# Reading a nanobody interface, swap by swap

The starting design is a nanobody (VHH) that sets its three CDR loops against the C-terminal zinc-finger domain of DNA topoisomerase I from Vibrionaceae. Every structure here is computed, and every change in binding is a prediction rather than a measurement.

Target: MFIGCESYPECHYIAHMDEEQPQKQIACPACSKGNLVERKSRYGKVFHACDSYPKCDFALNTEPVEGECQECGFKLLTKKKSGLVCADRKCQAVQK

Starting nanobody: QVQLVESGGGLVQPGGSLRLSCVASGFTVSYSDINWFRQAPGKEREFVAGVYGRRGRIYYADSVKGRFTVSRDDAKNTVYLQMNSLKPEDTGVYYCKREGVIPEWNLWGQGTQVTVSS

Backbone model:
């Protein structure tokens, strides 16, 4: 099941099967009322943001992971090249 | 719509004090990372102090540590910068900024002028 977009000056084809991604509900650690959703910047960069934006502007550039930081107790972790890390920008402690 | 509005700037003698306010509208300031920056004529904008996130972590530039105090009043959705022992080199336009994870989420106030002169 695939359809090419050869006929159009710009392709807005979105029926590709890979757009079905798992929906994981991760609570926003800032407001606790919203959930993190995947978004794209106008430059195409993928980031994750609270769905209560603009009222809550919590966001991060890296994959969110449920968990609590061992150092500071912040209720979100994130994957970085260095490993699993506290998602609080001012902590960033590596988790074990 | 979201905005930040600074106030409290003015002319003060060396050794004097001023308190700046940064009032936020359209978003909850305690969920955000808020910085104070300043810009002197002919110089680049420089970090002064900040208060970050729900935990309210506070950071200062070395040049102001011990003289300036940042605070936040969540009920008024406002960040303050108390500036004591002011020096002529503290002169400049003071801005508050909400730090965005992407550039289009950066939010700047209009600035408030602080002049320290005899």
């Amino acid at each position: 099941m695939f359809i090419g977009c050869e006929s159009y000056p710009e392709c807005h084809y979105i029926a590709h099967m890979d757009e079905e991604q798992p929906q994981k509900q991760i609570a926003c650690p800032a407001c606790s009322k919203g959930n993190l959703v995947e978004r794209k910047s106008r430059y195409g960069k993928v980031f994750h943001a609270c769905d209560s934006y603009p009222k809550c502007d919590f966001a991060l550039n890296t994959e969110p992971v449920e968990g609590e930081c061992q150092e500071c107790g912040f209720k979100l972790l994130t994957k970085k090249k260095s490993g699993l890390v506290c998602a609080d920008r001012k902590c960033q402690a590596v988790q074990k | 719509q979201v905005q930040l509005v600074e106030s409290g700037g003015g002319l003060v003698q060396p050794g004097g004090s001023l308190r700046l306010s940064c009032v936020a509208s359209g978003f909850t300031v305690s969920y955000s990372d808020i910085n104070w920056f300043r810009q002197a004529p002919g110089k680049e904008r420089e970090f002064v102090a900040g208060v970050y996130g729900r935990r309210g972590r506070i950071y200062y530039a070395d040049s102001v540590k011990g003289r300036f105090t940042v605070s936040r009043d969540d009920a008024k959705n406002t960040v303050y910068l108390q500036m004591n022992s002011l020096k002529p080199e503290d002169t400049g336009v003071y801005y508050c900024k909400r730090e965005g994870v992407i550039p289009e989420w950066n939010l700047w106030g209009q600035g408030t002028q602080v002049t320290v002169s005899s």

Numbering is sequential along each chain, with no antibody scheme. The nanobody's CDR1 lies along target A30, C31 and K55 through D57, and reaches R89. CDR2 touches target A30, C72, G73, D88 and K90. In CDR3, R98 pairs with target D57, while W105 rests on target F47, A49, Y53, D57 and A59.

All swaps are in the nanobody, and each trial is compared with the parent, the best design so far.

## Trial 1

Q: What do G26A and T28I do in CDR1?

A: Computed binding goes up, and this becomes the parent. Position 26 still only grazes the target. I28 keeps threonine's backbone hydrogen bond to target K55 and adds packing, plausibly against the lysine's hydrocarbon stem. Nanobody E104 also gains a salt bridge to target R42. Neither swap can be credited alone.

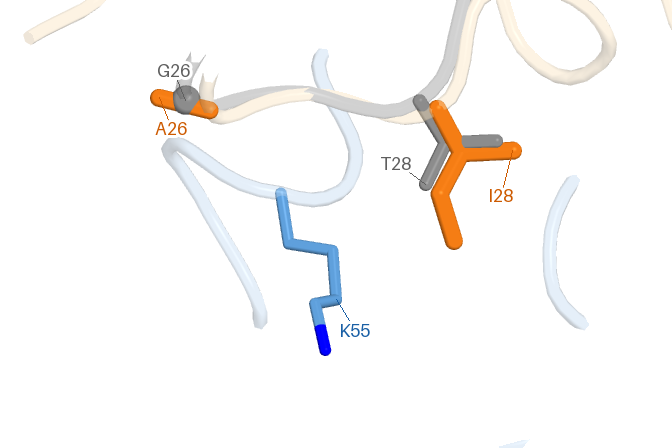
G26A and T28I near target K55, with old side chains gray, new ones orange and target residues blue. The close-ups each come from a single predicted structure, whose polar contacts are dashed; the description keeps to bonds found in a majority of the models.

## Trial 2

Q: How does R55S in CDR2 fare with R98M in CDR3?

A: The pair scores far below the parent, with no reliable placement on the target. In the parent, R55 hydrogen-bonds to the backbone of target C72, and R98 forms a salt bridge with target D57. Serine probably lacks the reach, and methionine lacks the charge.

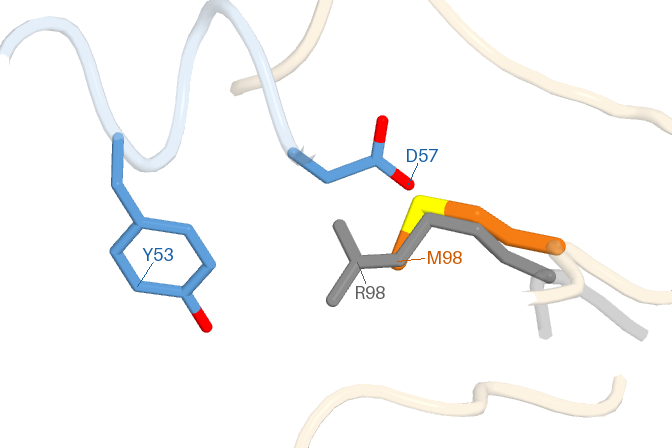
R98M beside target Y53 and D57.

## Trial 3

Q: What follows from Y31L and S32K in CDR1?

A: They are predicted to be very damaging, leaving the pose uncertain. The parent's Y31 covers target A30, C31 and C56, and its S32 hydrogen-bonds to target D57. Leucine gives up the flat ring, while lysine, despite a suitable charge, may be too long.

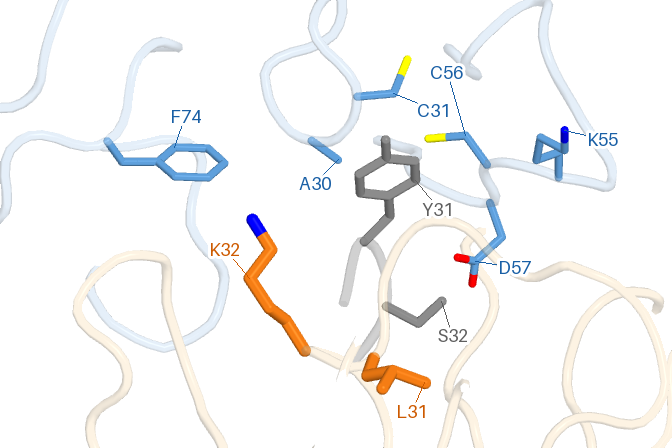
Y31L and S32K laid onto the parent's pose, near target A30, C31, C56 and D57.

## Trial 4

Q: What about two asparagines, Y31N and R55N?

A: Computed binding falls steeply, and no dependable complex emerges. A short, polar amide seems a poor substitute both for the ring over target C31 and C56 and for arginine's reach to target C72.

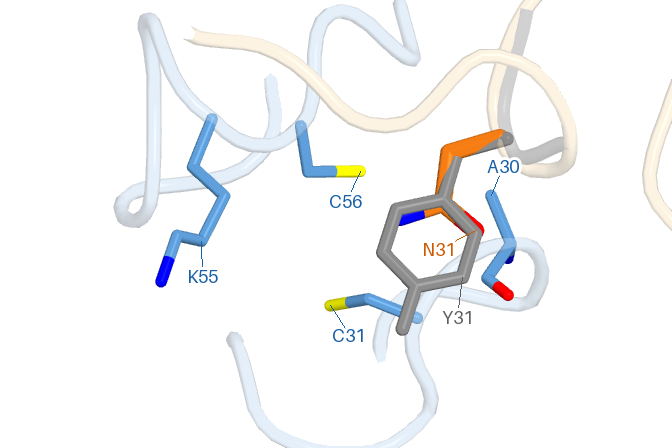
Y31N laid onto the parent's pose, near target A30, C31 and C56.

## Trial 5

Q: How do Y31H and Y59R compare with the parent?

A: They score far below it, without a settled pose. Histidine offers target A30, C31 and C56 a smaller, more polar ring. In CDR2, Y59 packs against target K90, so arginine there could bring like charges together.

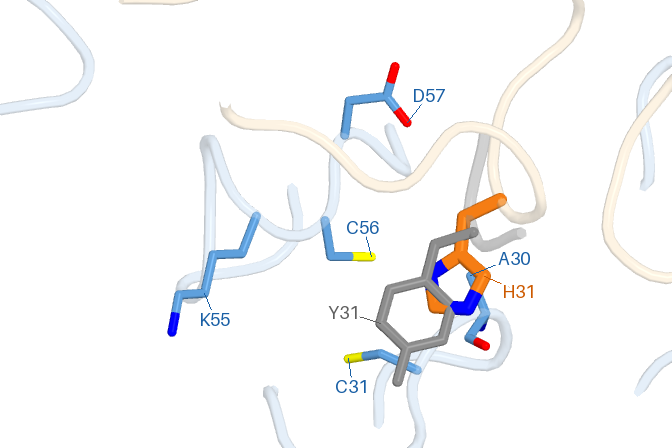
Y31H beside target A30, C31 and C56.

## Trial 6

Q: What happens when Y31K accompanies R55N?

A: This is predicted to impair binding severely, and the placement is unreliable. Lysine puts a flexible, charged chain on the mostly nonpolar patch around target C31, while asparagine shortens the link to target C72. Either could be responsible.

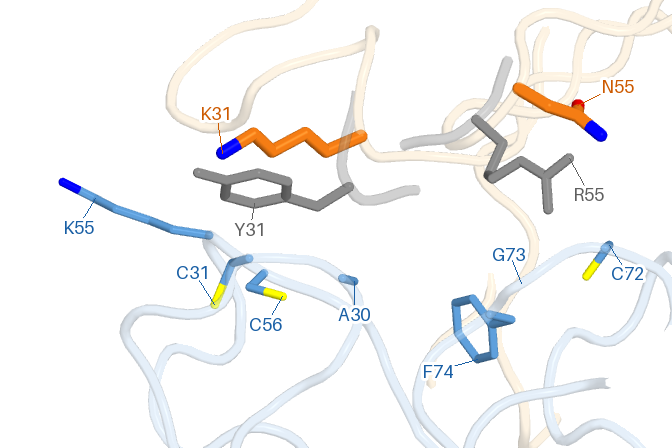
Y31K and R55N near target A30, C31, C56 and C72.

## Trial 7

Q: What does I28W do on its own?

A: Computed binding drops sharply, with no trustworthy pose. I28 both packs against target K55 and hydrogen-bonds to its backbone. Since threonine and isoleucine each fit here, tryptophan's bulk may prevent that close approach.

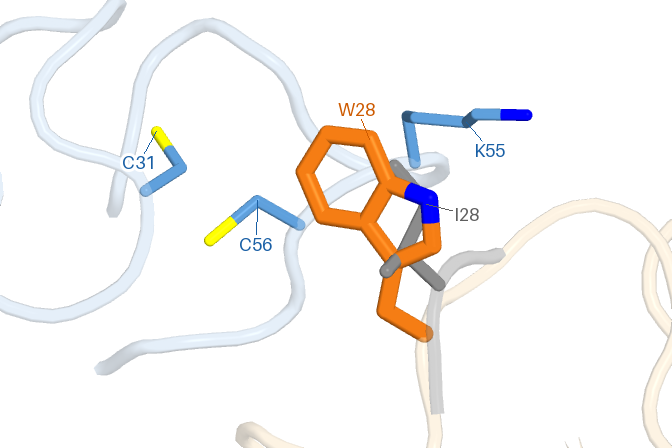
I28W near target C31, K55 and C56.

## Trial 8

Q: How does CDR2 respond to R55G and R57S?

A: The pair is predicted to be highly damaging, and its position on the target is unresolved. The parent's R57 only brushes target C72, D88 and K90, whereas R55 hydrogen-bonds to C72. Losing R55 is therefore the likelier cause, though it is not isolated.

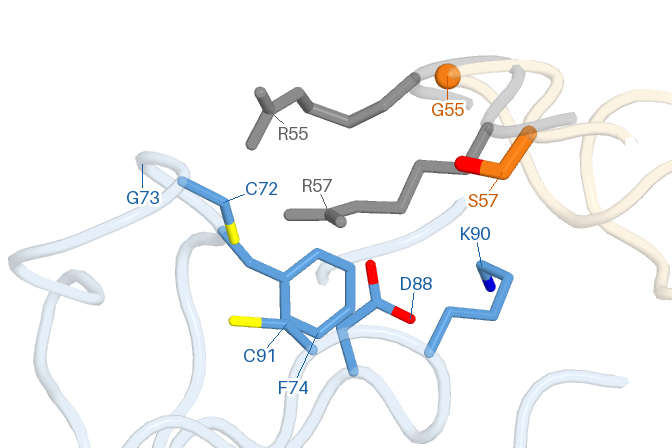
R55G and R57S near target C72, D88 and K90.

## Trial 9

Q: What is the effect of I102T in CDR3?

A: It scores below the parent. Threonine touches target S41 and F47 as isoleucine does, but presumably offers the phenyl ring less nonpolar surface. Nanobody E104 also loses its salt bridge to target R42, and new contacts elsewhere do not appear to compensate.

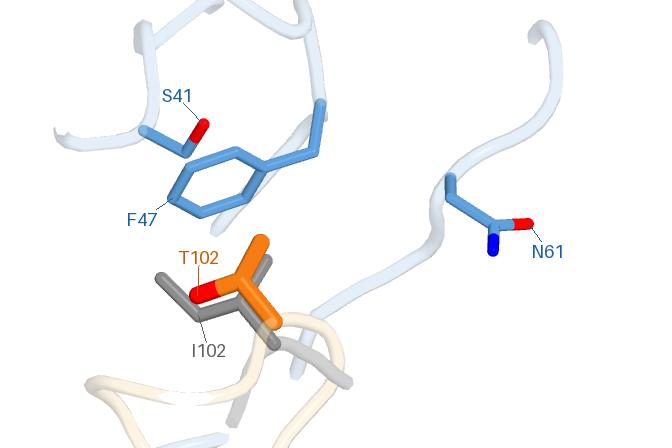
I102T beside target S41 and F47.

## Trial 10

Q: What comes of I28E with D33G in CDR1?

A: Computed binding goes far down, and no convincing pose remains. Glutamate might complement target K55, but it replaces isoleucine's nonpolar packing. Glycine removes the salt bridge from D33 to target R89 and may loosen the loop.

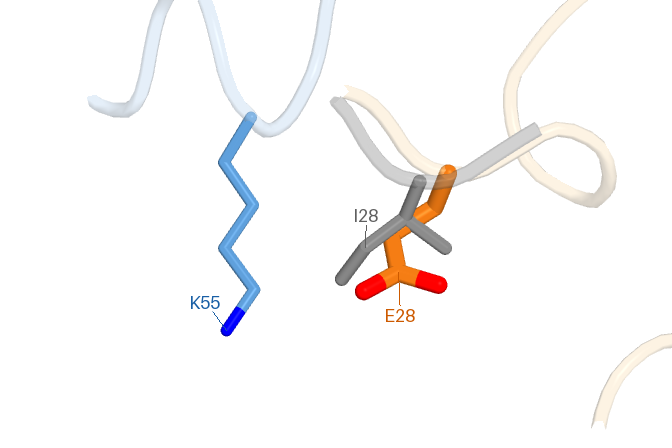
I28E beside target K55.

## Trial 11

Q: How do R98Y and V101L play out in CDR3?

A: They are predicted to impair binding. Y98 hydrogen-bonds to target D57 in place of the salt bridge. Position 101 leaves target A59, L60 and N61 for R89. The pose shifts, and nanobody Y31 loses target C31 and C56, so the cost may be spread across the interface.

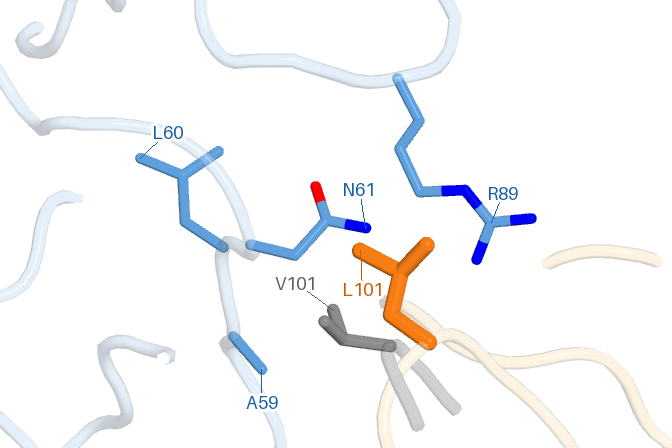
V101L with target A59, L60, N61 and R89.

## Trial 12

Q: What does R54I change in CDR2?

A: It is predicted to be strongly advantageous and becomes the parent. Isoleucine gives up arginine's hydrogen bond to the backbone of target A30 but still packs there. Nanobody R55, R57 and V101 gain packing on target F74, K90 and F47, respectively. A compact nonpolar side chain may let the loops settle better, even though nanobody E104 loses its salt bridge.

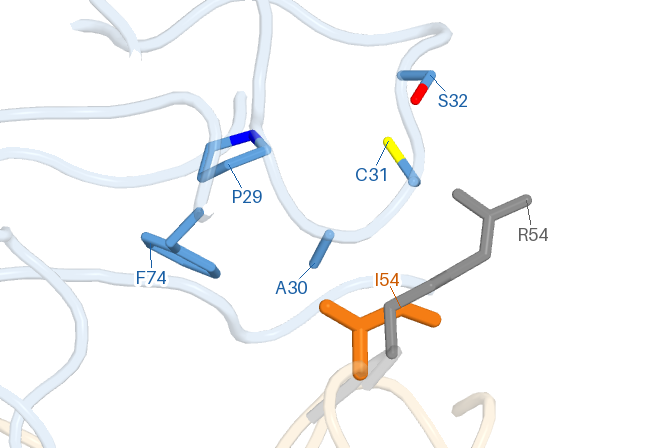
R54I near target P29, A30, C31 and F74.

## Trial 13

Q: How does F27L fare in CDR1?

A: It scores far below the parent and cannot be placed with confidence. F27 lies against target K55. Leucine is also nonpolar, so the ring's particular shape may matter, either for that contact or for supporting CDR1.

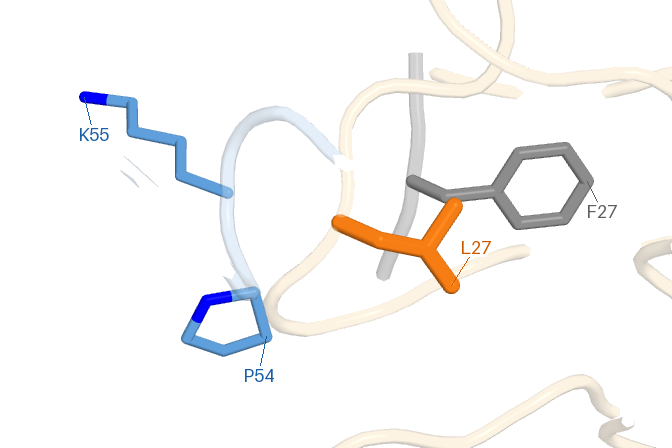
F27L beside target P54 and K55.

## Trial 14

Q: What do two tyrosines, D33Y and V101Y, bring?

A: Together they are predicted to improve binding, and this becomes the parent. Y33 trades aspartate's salt bridge with target R89 for packing on R89 and K90, plus hydrogen bonds to D88 and the R89 backbone. Position 101 moves from target F47, A59 and L60 to D57, F58 and A59, and its backbone bonds to R89.

Nanobody E99 now forms salt bridges with target R89 and K90, perhaps taking over the charge pairing, while I54 leaves target A30. The two swaps share the credit.

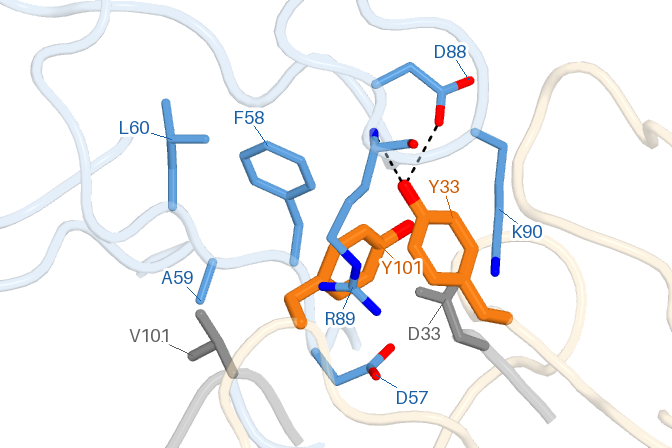
D33Y and V101Y among target D57, F58, A59, D88, R89 and K90.

## Trial 15

Q: What does R98N do alone?

A: Computed binding goes down by a wide margin. Asparagine hydrogen-bonds to target D57, but arginine's salt bridge and packing are gone, and nanobody Y33 loses its bond to the target R89 backbone. As with methionine and tyrosine, the missing positive charge is a likely cause.

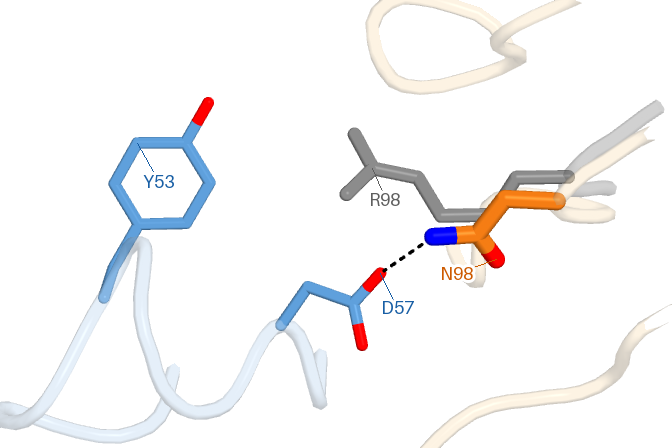
R98N beside target Y53 and D57.

## Trial 16

Q: What is the result of F27Y?

A: The swap is predicted to be very damaging, with the pose left in doubt. Tyrosine keeps the ring that F27 lays against target K55 and adds only a hydroxyl. The contacts do not explain so large a loss.

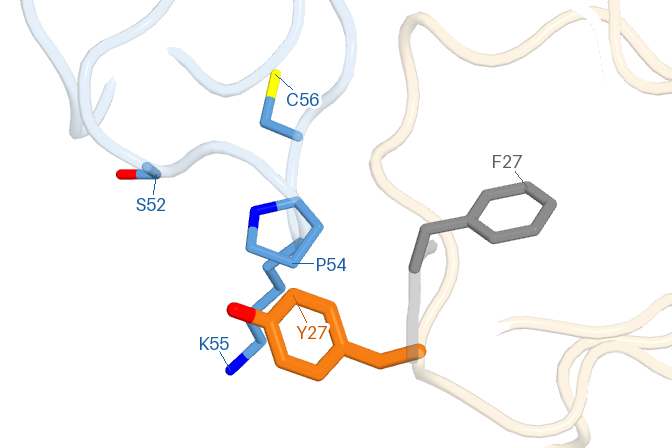
F27Y laid onto the parent's pose, near target P54 and K55.

## Trial 17

Q: What does Y33F do?

A: It scores far below the parent and yields no reliable pose. Phenylalanine keeps a ring for target R89 and K90 but lacks the hydroxyl that can hydrogen-bond to target D88. This suggests that a ring here needs its polar tip.

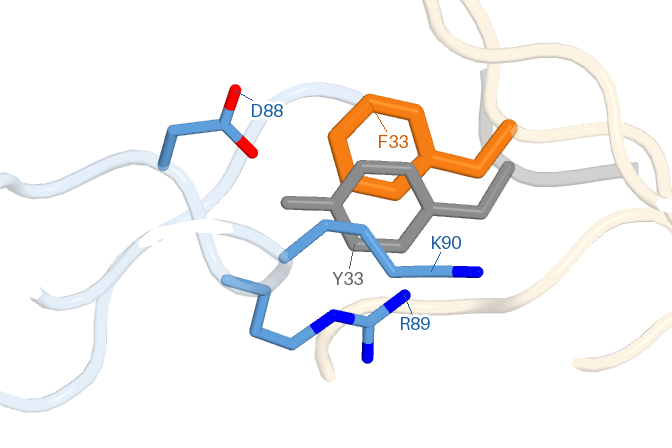
Y33F beside target D88, R89 and K90.

## What this target wants

The best design comes from trial 14 and carries G26A, T28I, D33Y, R54I and V101Y. It scores far above the start, with a confidently predicted interface.

Final nanobody: QVQLVESGGGLVQPGGSLRLSCVASAFIVSYSYINWFRQAPGKEREFVAGVYGIRGRIYYADSVKGRFTVSRDDAKNTVYLQMNSLKPEDTGVYYCKREGYIPEWNLWGQGTQVTVSS

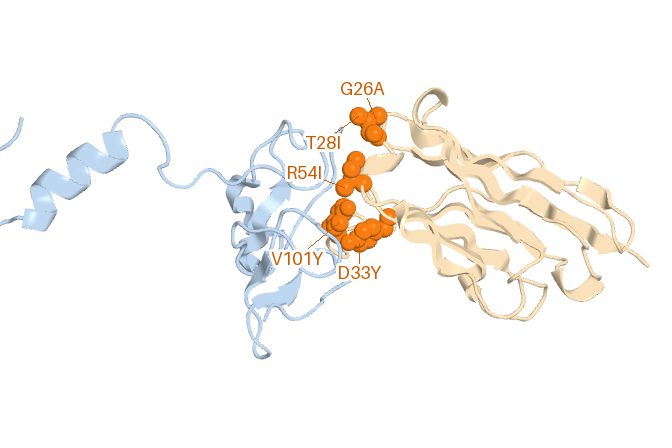
The final complex, with the target pale blue, the nanobody pale orange and side chains that differ from the start as orange spheres.

The predictions favor a long, positive side chain at nanobody position 98, facing target D57. Around target R89 and K90, they favor tyrosine at 33 with its hydroxyl intact, a gain made together with Y101 and accompanied by salt bridges from E99.

Nonpolar positions appear to need a precise fit: phenylalanine at 27 and compact isoleucine at 28 against target K55, isoleucine at 54 near target A30, and isoleucine at 102 on target F47. Y31 over the target's C31 and C56, and R55 at its C72 backbone, look worth keeping, although both are changed only in paired swaps. W105 covers a broad patch but is untested.

The predictions argue against a neutral residue at 98, great bulk at 28 and a small polar residue at 102. Even the conservative-looking F27L, F27Y and Y33F carry large computed costs.